The target was a putative zinc ribbon domain-containing protein from Methanococcoides.

Target sequence: MDMKEFEGMVFCQSCGMPLGKDEDFGTNADGIKNDEYCLYCYQTGKFTQPDITLEEMIEQTSKAIDKEGVMSLEEAKELSQQNIPKLKRWK

Starting nanobody sequence, numbered sequentially: QVQLQESGGGLVQAGGSLRLSCAASRSISILYAMNWYRQPPGMQRELVATIFINDSTDYADSVKGRFTISRDRARNTVYLQMNSLKPEDTGVYYCNAVLSLGGPDNYVEYWGQGTQVTVSS

The two are predicted to dock like this:
């Protein structure tokens, strides 16, 4: 059964991970919370990995999900490959 | 793959309380949401309560004010405190976990086996 689960919820537009607390968000150059990217992807108005390719981001995110053990690496890569290219950073 | 195990169901008289637990076999820190569903006898499974990664919660109208969903991230466990139980709350209660990446249409779900709750009048 589907539910209305994303109203007001933010996914990092670089890596795709859902954002929980305000401290999980990245920061703009003026130090104010960035509403689109997570702290791991975006700090002080800059991407933390400015030269990372789309393929490398997919691999990195897949490995992070796999490390948590929630699903296999192959499943995580499939999910990441379907979803990360659609994010703002990679369009 | 994460596995979910519910516990805490049983027989309770109307007006009573039960606390359900859902233990996850893996960290729940990256899960977008965890849910409790229930299936009353002869009816379709229905959503009861949700807790999102940002700790916000949502409830079915029929349980608002009586049920509380909560989470212990260190124990990888989600709870459903059920107070002021009614016979209409009888059913099998299922834990559900949602991993989502990049948006609302892109998710995978995991389900527990269910735990029976029976509320007698």
């Amino acid at each position: 059964m589907d539910m209305k689960e994303f109203e007001g919820m933010v996914f990092c537009q670089s890596c795709g991970m859902p954002l929980g607390k305000d401290e999980d968000f990245g920061t703009n150059a003026d130090g104010i919370k960035n509403d689109e990217y997570c702290l791991y992807c975006y700090q002080t108005g800059k991407f933390t990995q400015p030269d990372i390719t789309l393929e490398e981001m997919i691999e990195q995110t897949s490995k992070a999900i796999d490390k948590e053990g929630v699903m296999s690496l192959e499943e995580a890569k499939e999910l990441s490959q379907q979803n990360i290219p659609k994010l703002k950073r990679w369009k | 793959q994460v596995q979910l195990q519910e516990s805490g169901g049983g027989l309770v008289q109307a007006g009573g309380s039960l606390r359900l637990s859902c233990a996850a076999s893996r960290s729940i820190s990256i899960l977008y949401a965890m849910n409790w569903y229930r299936q009353p006898p002869g009816m379709q499974r229905e959503l009861v309560a949700t807790i999102f990664i940002n700790d916000s919660t949502d409830y079915a109208d029929s349980v608002k004010g009586r049920f509380t969903i909560s989470r212990d991230r260190a124990r990888n466990t989600v709870y459903l405190q059920m107070n002021s139980l009614k016979p209409e709350d009888t059913g099998v209660y299922y834990c559900n976990a949602v991993l989502s990446l990049g948006g609302p249409d892109n998710y995978v779900e995991y389900w527990g086996q269910g735990t029976q709750v029976t509320v007698s009048s």

Every structure and binding outcome here comes from computation, and nothing was measured.

The likely effect of G102E, in the binder's CDR3, was much weaker binding. G102 had formed a backbone-to-backbone hydrogen bond with target strand residue G16, and with glutamate the complex could not be modelled reliably. The site may have had no room for a charged side chain. The starting design remained the parent sequence.

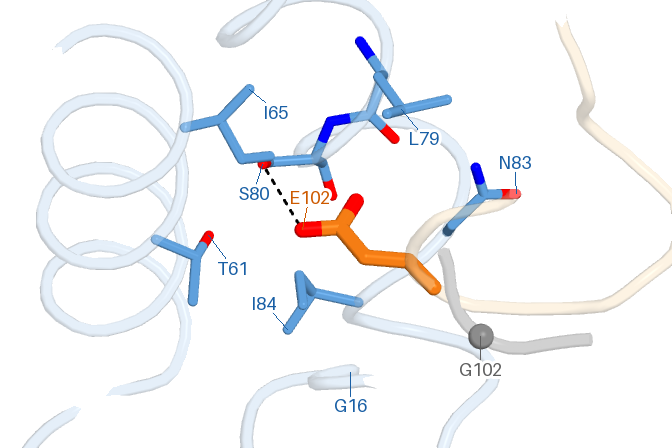
G102E near target G16 and N83, with the old side chain gray, the new one orange and target residues blue. The close-ups each come from a single predicted structure, whose polar contacts are dashed; the text follows the consensus of the predictions, so the two can differ.

Under S100L, also in CDR3, predicted binding was far worse. Serine had rested against target F11, and leucine reached F6 as well, but binder L99 lost target V70 and binder N106 no longer lay against target N83. The larger side chain may have shifted the loop. The change was dropped.

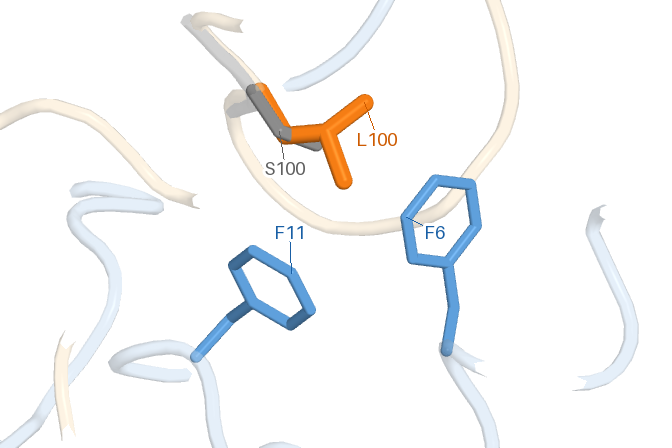
S100L with target F6 and F11.

Our model suggested that R26T, in CDR1, enhanced recognition of the target. Arginine had hydrogen-bonded to the backbone of target G69, whereas threonine kept only the contact. Elsewhere, binder L31, F52 and Y107 gained contacts with target V70, F6 and M3, respectively, so the shorter residue perhaps let the loops settle better. This became the parent sequence.

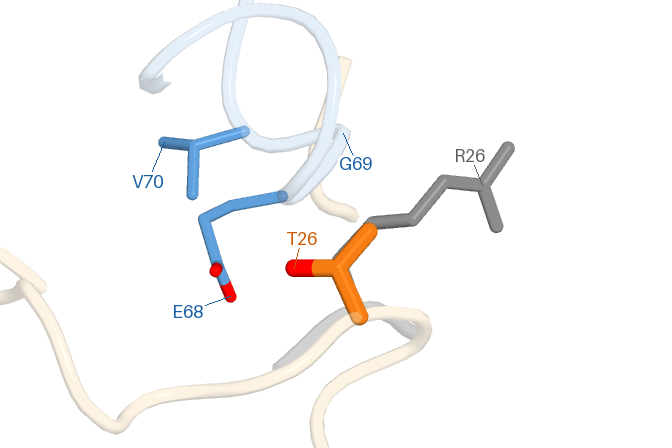
R26T with target E68, G69 and V70.

Carrying F52A in CDR2 with L99F and S100A in CDR3, the binder formed a stronger predicted interaction than the parent sequence did. L99 had touched target V70 and M71, and phenylalanine extended across M17, I65 and L79 too, a hydrophobic patch well suited to an aromatic ring. A52 gave up target K4 but kept F6 and M9, while A100 stayed against F11. The ring's wider reach was a plausible cause, though no change was tested alone. All three were carried forward.

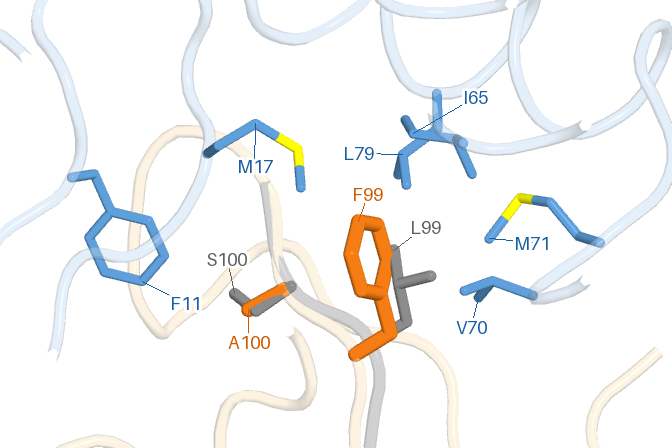
L99F and S100A with target F11, M17, I65, V70, M71 and L79.

The sequence containing N96Q, at the base of CDR3, was predicted to bind about as tightly as before. Neither amide made a lasting contact with the target, so the extra length probably had nothing to act on. N96 was retained.

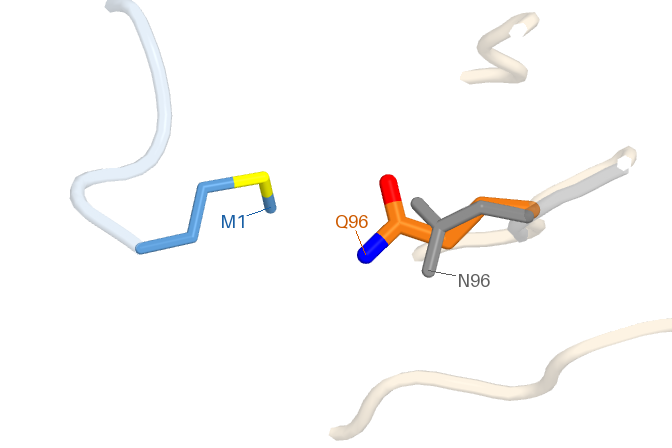
N96Q with target M1.

The likely effect of S56F, in CDR2, was that binding got neither stronger nor weaker. Both side chains lay against target F6. Binder Y32 and A33 gained contact with that ring while D58 lost it, suggesting a reshuffle with little net benefit. The parent sequence stood.

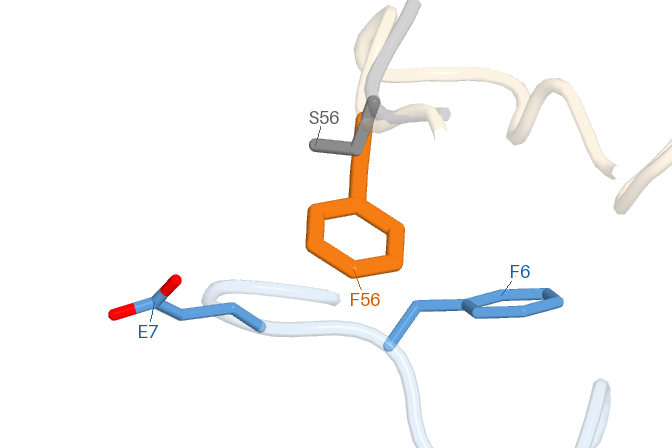
S56F with target F6 and E7.

Under G103S and V108R, both in CDR3, computed binding was better. V108 had only grazed target M71, whereas arginine lay along M71 and L79 and formed a salt bridge with E78. Its long aliphatic stem and charged tip suited a hydrophobic surface bordered by an acid. S103, like the glycine, made only glancing contact, so arginine was the likelier contributor, although it was not isolated. The pair entered the parent sequence.

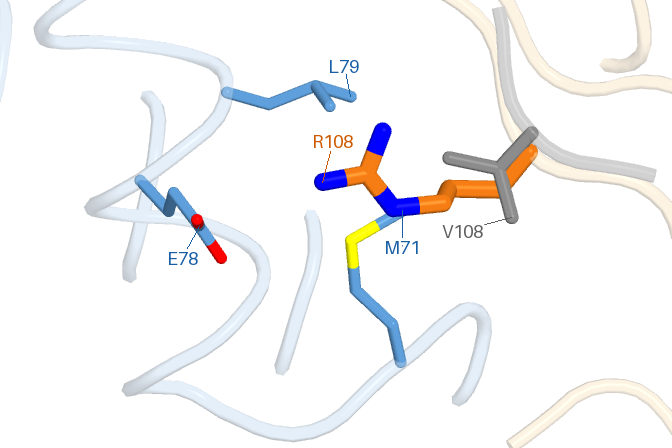
V108R with target M71, E78 and L79.

Our model suggested that A100F with L101F, in CDR3, severely hindered recognition. L101 had occupied a pocket lined by target G16, M17, T61, I65, L79 and S80. F101 added C15, N83 and I84, and F100 spread from target F11 to F6 and M9, but binder Y32 lost target M3 and F11. The rings may have crowded an already filled interface. Neither was kept.

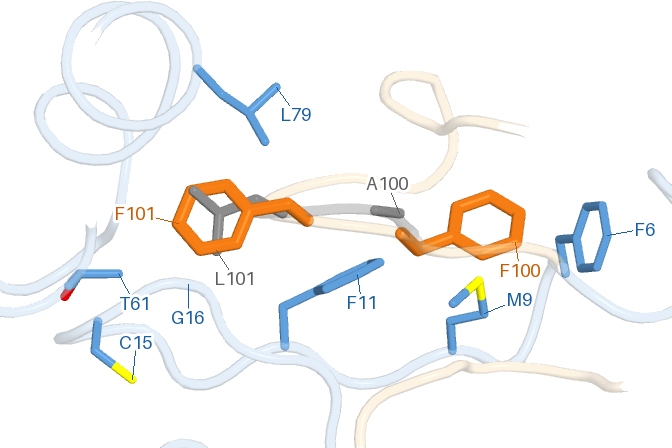
L101F and A100F with target F6, M9, F11, C15, G16, T61 and L79.

Carrying Y32F in CDR1 and T50G in CDR2, the binder roughly matched the parent sequence in predicted binding. F32 kept the contacts with target M3, M9 and F11 but lost tyrosine's hydrogen bond to the K4 backbone. G50 gave up target F6, which binder A33 picked up. Neither hydroxyl appeared essential, and the parent sequence was unchanged.

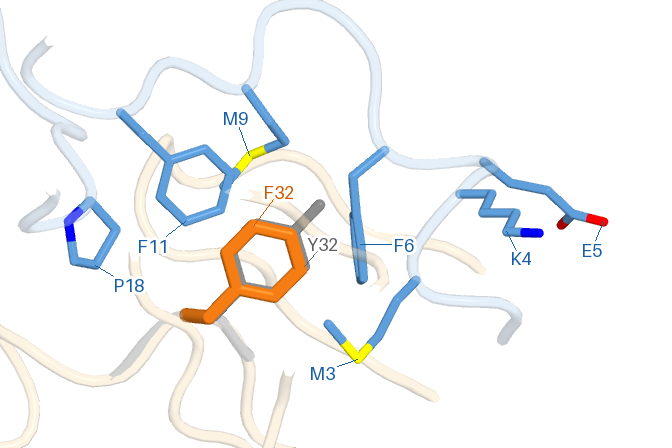
Y32F with target M3, K4, M9 and F11.

The sequence containing I30R in CDR1 and L101F in CDR3 bound more loosely in the prediction. I30 had touched target M17 and E68. Arginine kept M17 and traded E68 for a hydrogen bond to the P18 backbone and a salt bridge with D24. F101 again touched more of its pocket, while binder N106 lost its hydrogen bond to the target L79 backbone. Either change could have been responsible, and both were discarded.

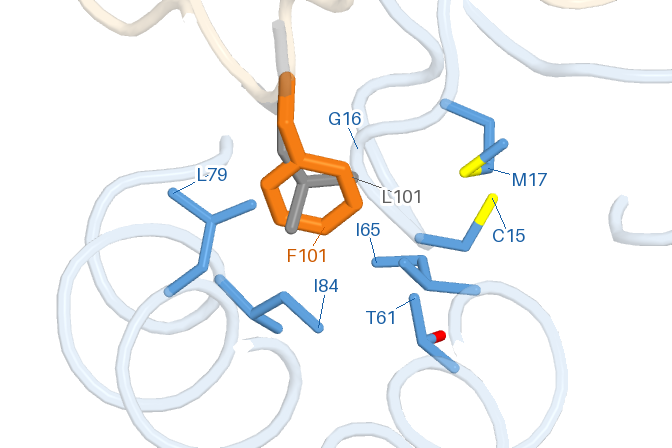
L101F with target C15, G16, M17, T61, I65, L79 and I84.

The likely effect of G102D, in CDR3, was that binding got much weaker. Aspartate preserved the backbone hydrogen bond with target G16 and reached N83 and L87, but binder L101 lost target T61, N106 lost its bond to L79, and R108 lost M71. Accommodating an acid without a charged partner probably displaced the loop. Glycine stayed.

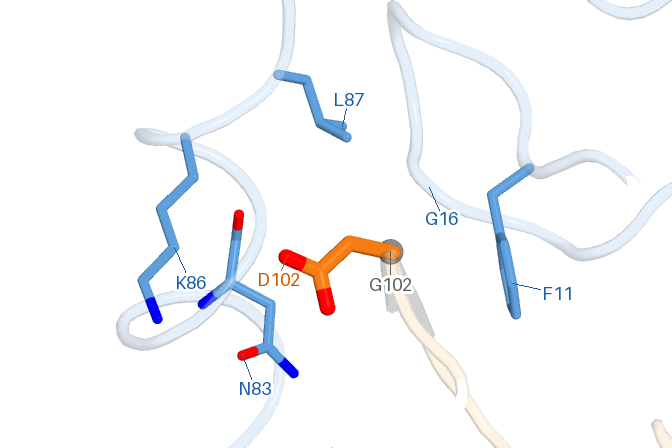
G102D with target G16, N83 and L87.

Under N54Y in CDR2 with A100F and L101A in CDR3, predicted binding was far worse. The model gave no dependable placement of the binder, so new contacts could not be read. N54 had bonded to the target E7 backbone, A100 had touched F11, and L101 had filled the pocket. Emptying that pocket while adding bulk beside it was a possible cause, but the changes could not be separated. None was kept.

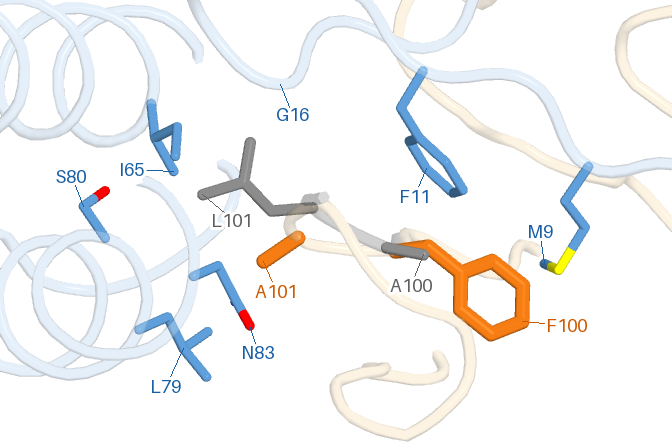
L101A and A100F with target F11, G16, I65 and L79.

Our model suggested that A52F in CDR2, together with L101I and R108A in CDR3, hindered recognition. F52 kept target F6 but lost M9. I101 retained most of the pocket, losing S80 and gaining a backbone hydrogen bond to N83. A108 gave up target L79 and the E78 salt bridge and only brushed M71. This fitted a useful role for arginine without proving it. The parent sequence stood.

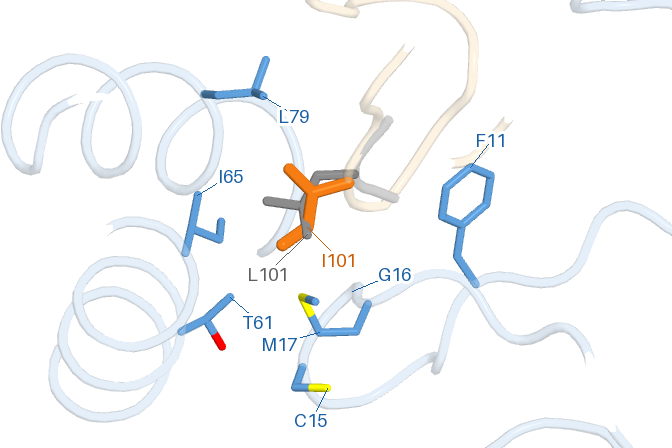
L101I with target G16, M17, T61, I65 and L79.

Carrying S56V, in CDR2, the binder formed a predicted interaction about as strong as that of the parent sequence. Serine's contact with target F6 gave way to a faint one with E7. Since phenylalanine had also been tolerated, this position seemed to contribute little. Serine was retained.

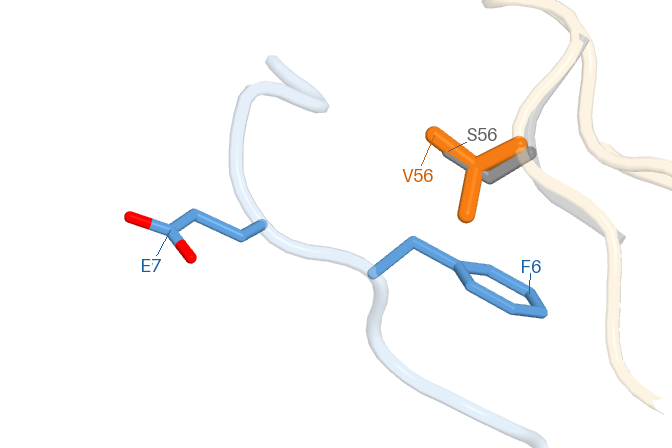
S56V with target F6 and E7.

The sequence containing T26G in CDR1 with G102Y and Y107W in CDR3 was predicted to bind much more loosely. Position 26 stayed marginal, and W107 added target F6 to tyrosine's contact with M3. Y102 kept the G16 bond, pressed against target L79, S80, N83 and I84, and hydrogen-bonded to S80. However, framework residue V2 lost its backbone bonds to target G69 and V70, perhaps because the ring shifted the whole binder. All three changes were dropped.

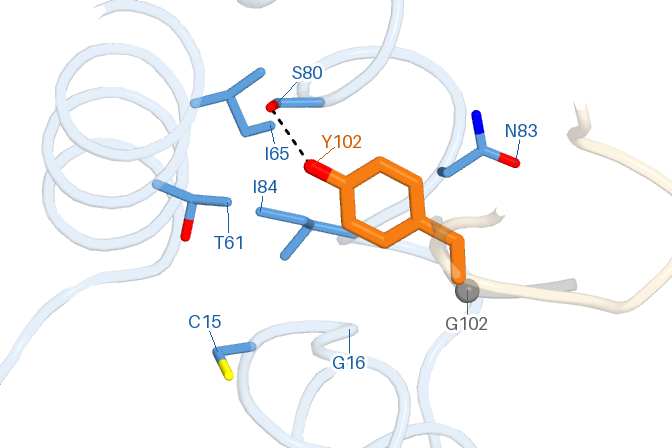
G102Y with target G16, S80, N83 and I84.

The likely effect of Y32V in CDR1, T50I in CDR2 and P104F in CDR3 was that binding stayed about the same. V32 kept target F11 and gained P18, but lost M3, M9 and the K4 bond, and I50 left F6. F104 covered target M3, F6, M9 and F11, where proline had touched E5 and F11. The new ring may have compensated for the missing tyrosine. The parent sequence was unchanged.

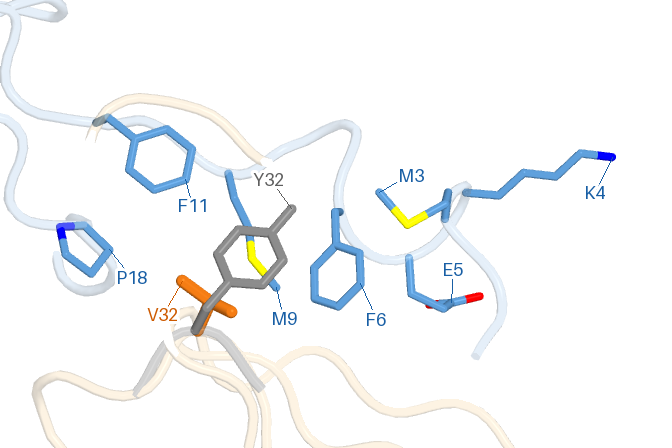
Y32V with target M3, K4, M9, F11 and P18.

Under N54L, in CDR2, computed binding was worse. Asparagine had hydrogen-bonded to the target E7 backbone and touched M9 and G20. Leucine, whose side chain cannot form that bond, touched V10 and G20, and binder A52 lost target M9 as well. This loop edge appeared to suit a small polar residue, and N54 stayed.

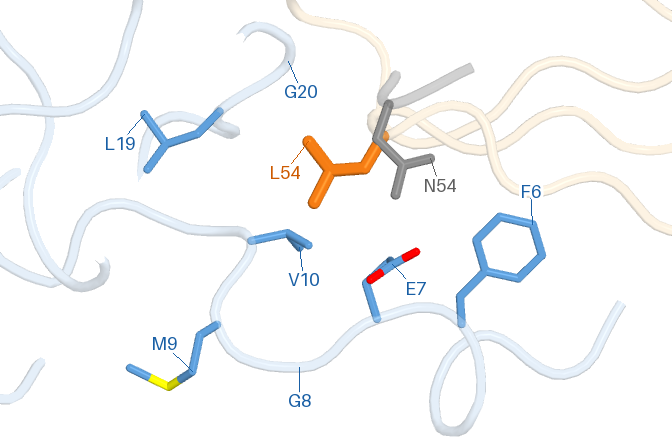
N54L with target E7, M9, V10 and G20.

Our model suggested that Y32H in CDR1 with G102Y in CDR3 greatly hindered recognition. H32 kept target M9, lost M3 and F11, and bonded to the backbone of E5 instead of K4. Y102 made the same contacts as in its earlier trial, and binder V2 again lost its bonds to target G69 and V70. The repetition pointed to Y102, though histidine may have contributed. Neither was kept.

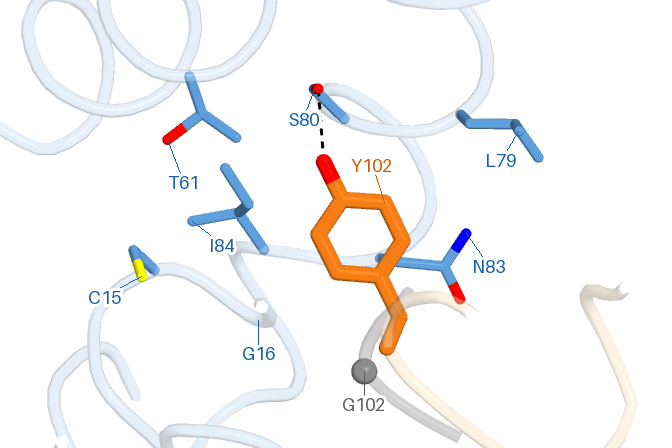
G102Y with target G16, L79, S80, N83 and I84.

The best design carried R26T, F52A, L99F, S100A, G103S and V108R. It was predicted to bind far better than the starting nanobody, with a confidently modelled interface.

Final sequence: QVQLQESGGGLVQAGGSLRLSCAASTSISILYAMNWYRQPPGMQRELVATIAINDSTDYADSVKGRFTISRDRARNTVYLQMNSLKPEDTGVYYCNAVFALGSPDNYREYWGQGTQVTVSS

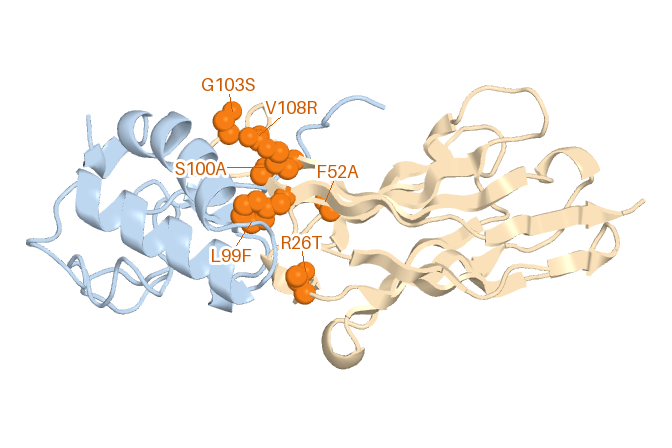
The final complex, with the target pale blue, the binder pale orange and side chains that differ from the start as orange spheres.

The predictions favored a binder anchored by CDR3: an aromatic F99 on the hydrophobic patch of target M17, I65, V70, M71 and L79, L101 in the adjoining pocket, and a long, positive R108 reaching target E78. Support for these came from combined changes. They also favored a small residue at binder position 100 and glycine at 102, bonded to the target G16 backbone. Around this core, the preferred designs had a short T26, a polar N54 against the target E7 backbone, and framework V2 bonded to target G69 and V70. Binder Y32 covered target M3, M9 and F11, though another ring appeared able to stand in, and positions 56 and 96 were tolerant. The things to avoid were bulk at 100, acids or large rings at 102, leucine at 54 and, less certainly, any replacement of L101, even when the new side chain touched more of the target.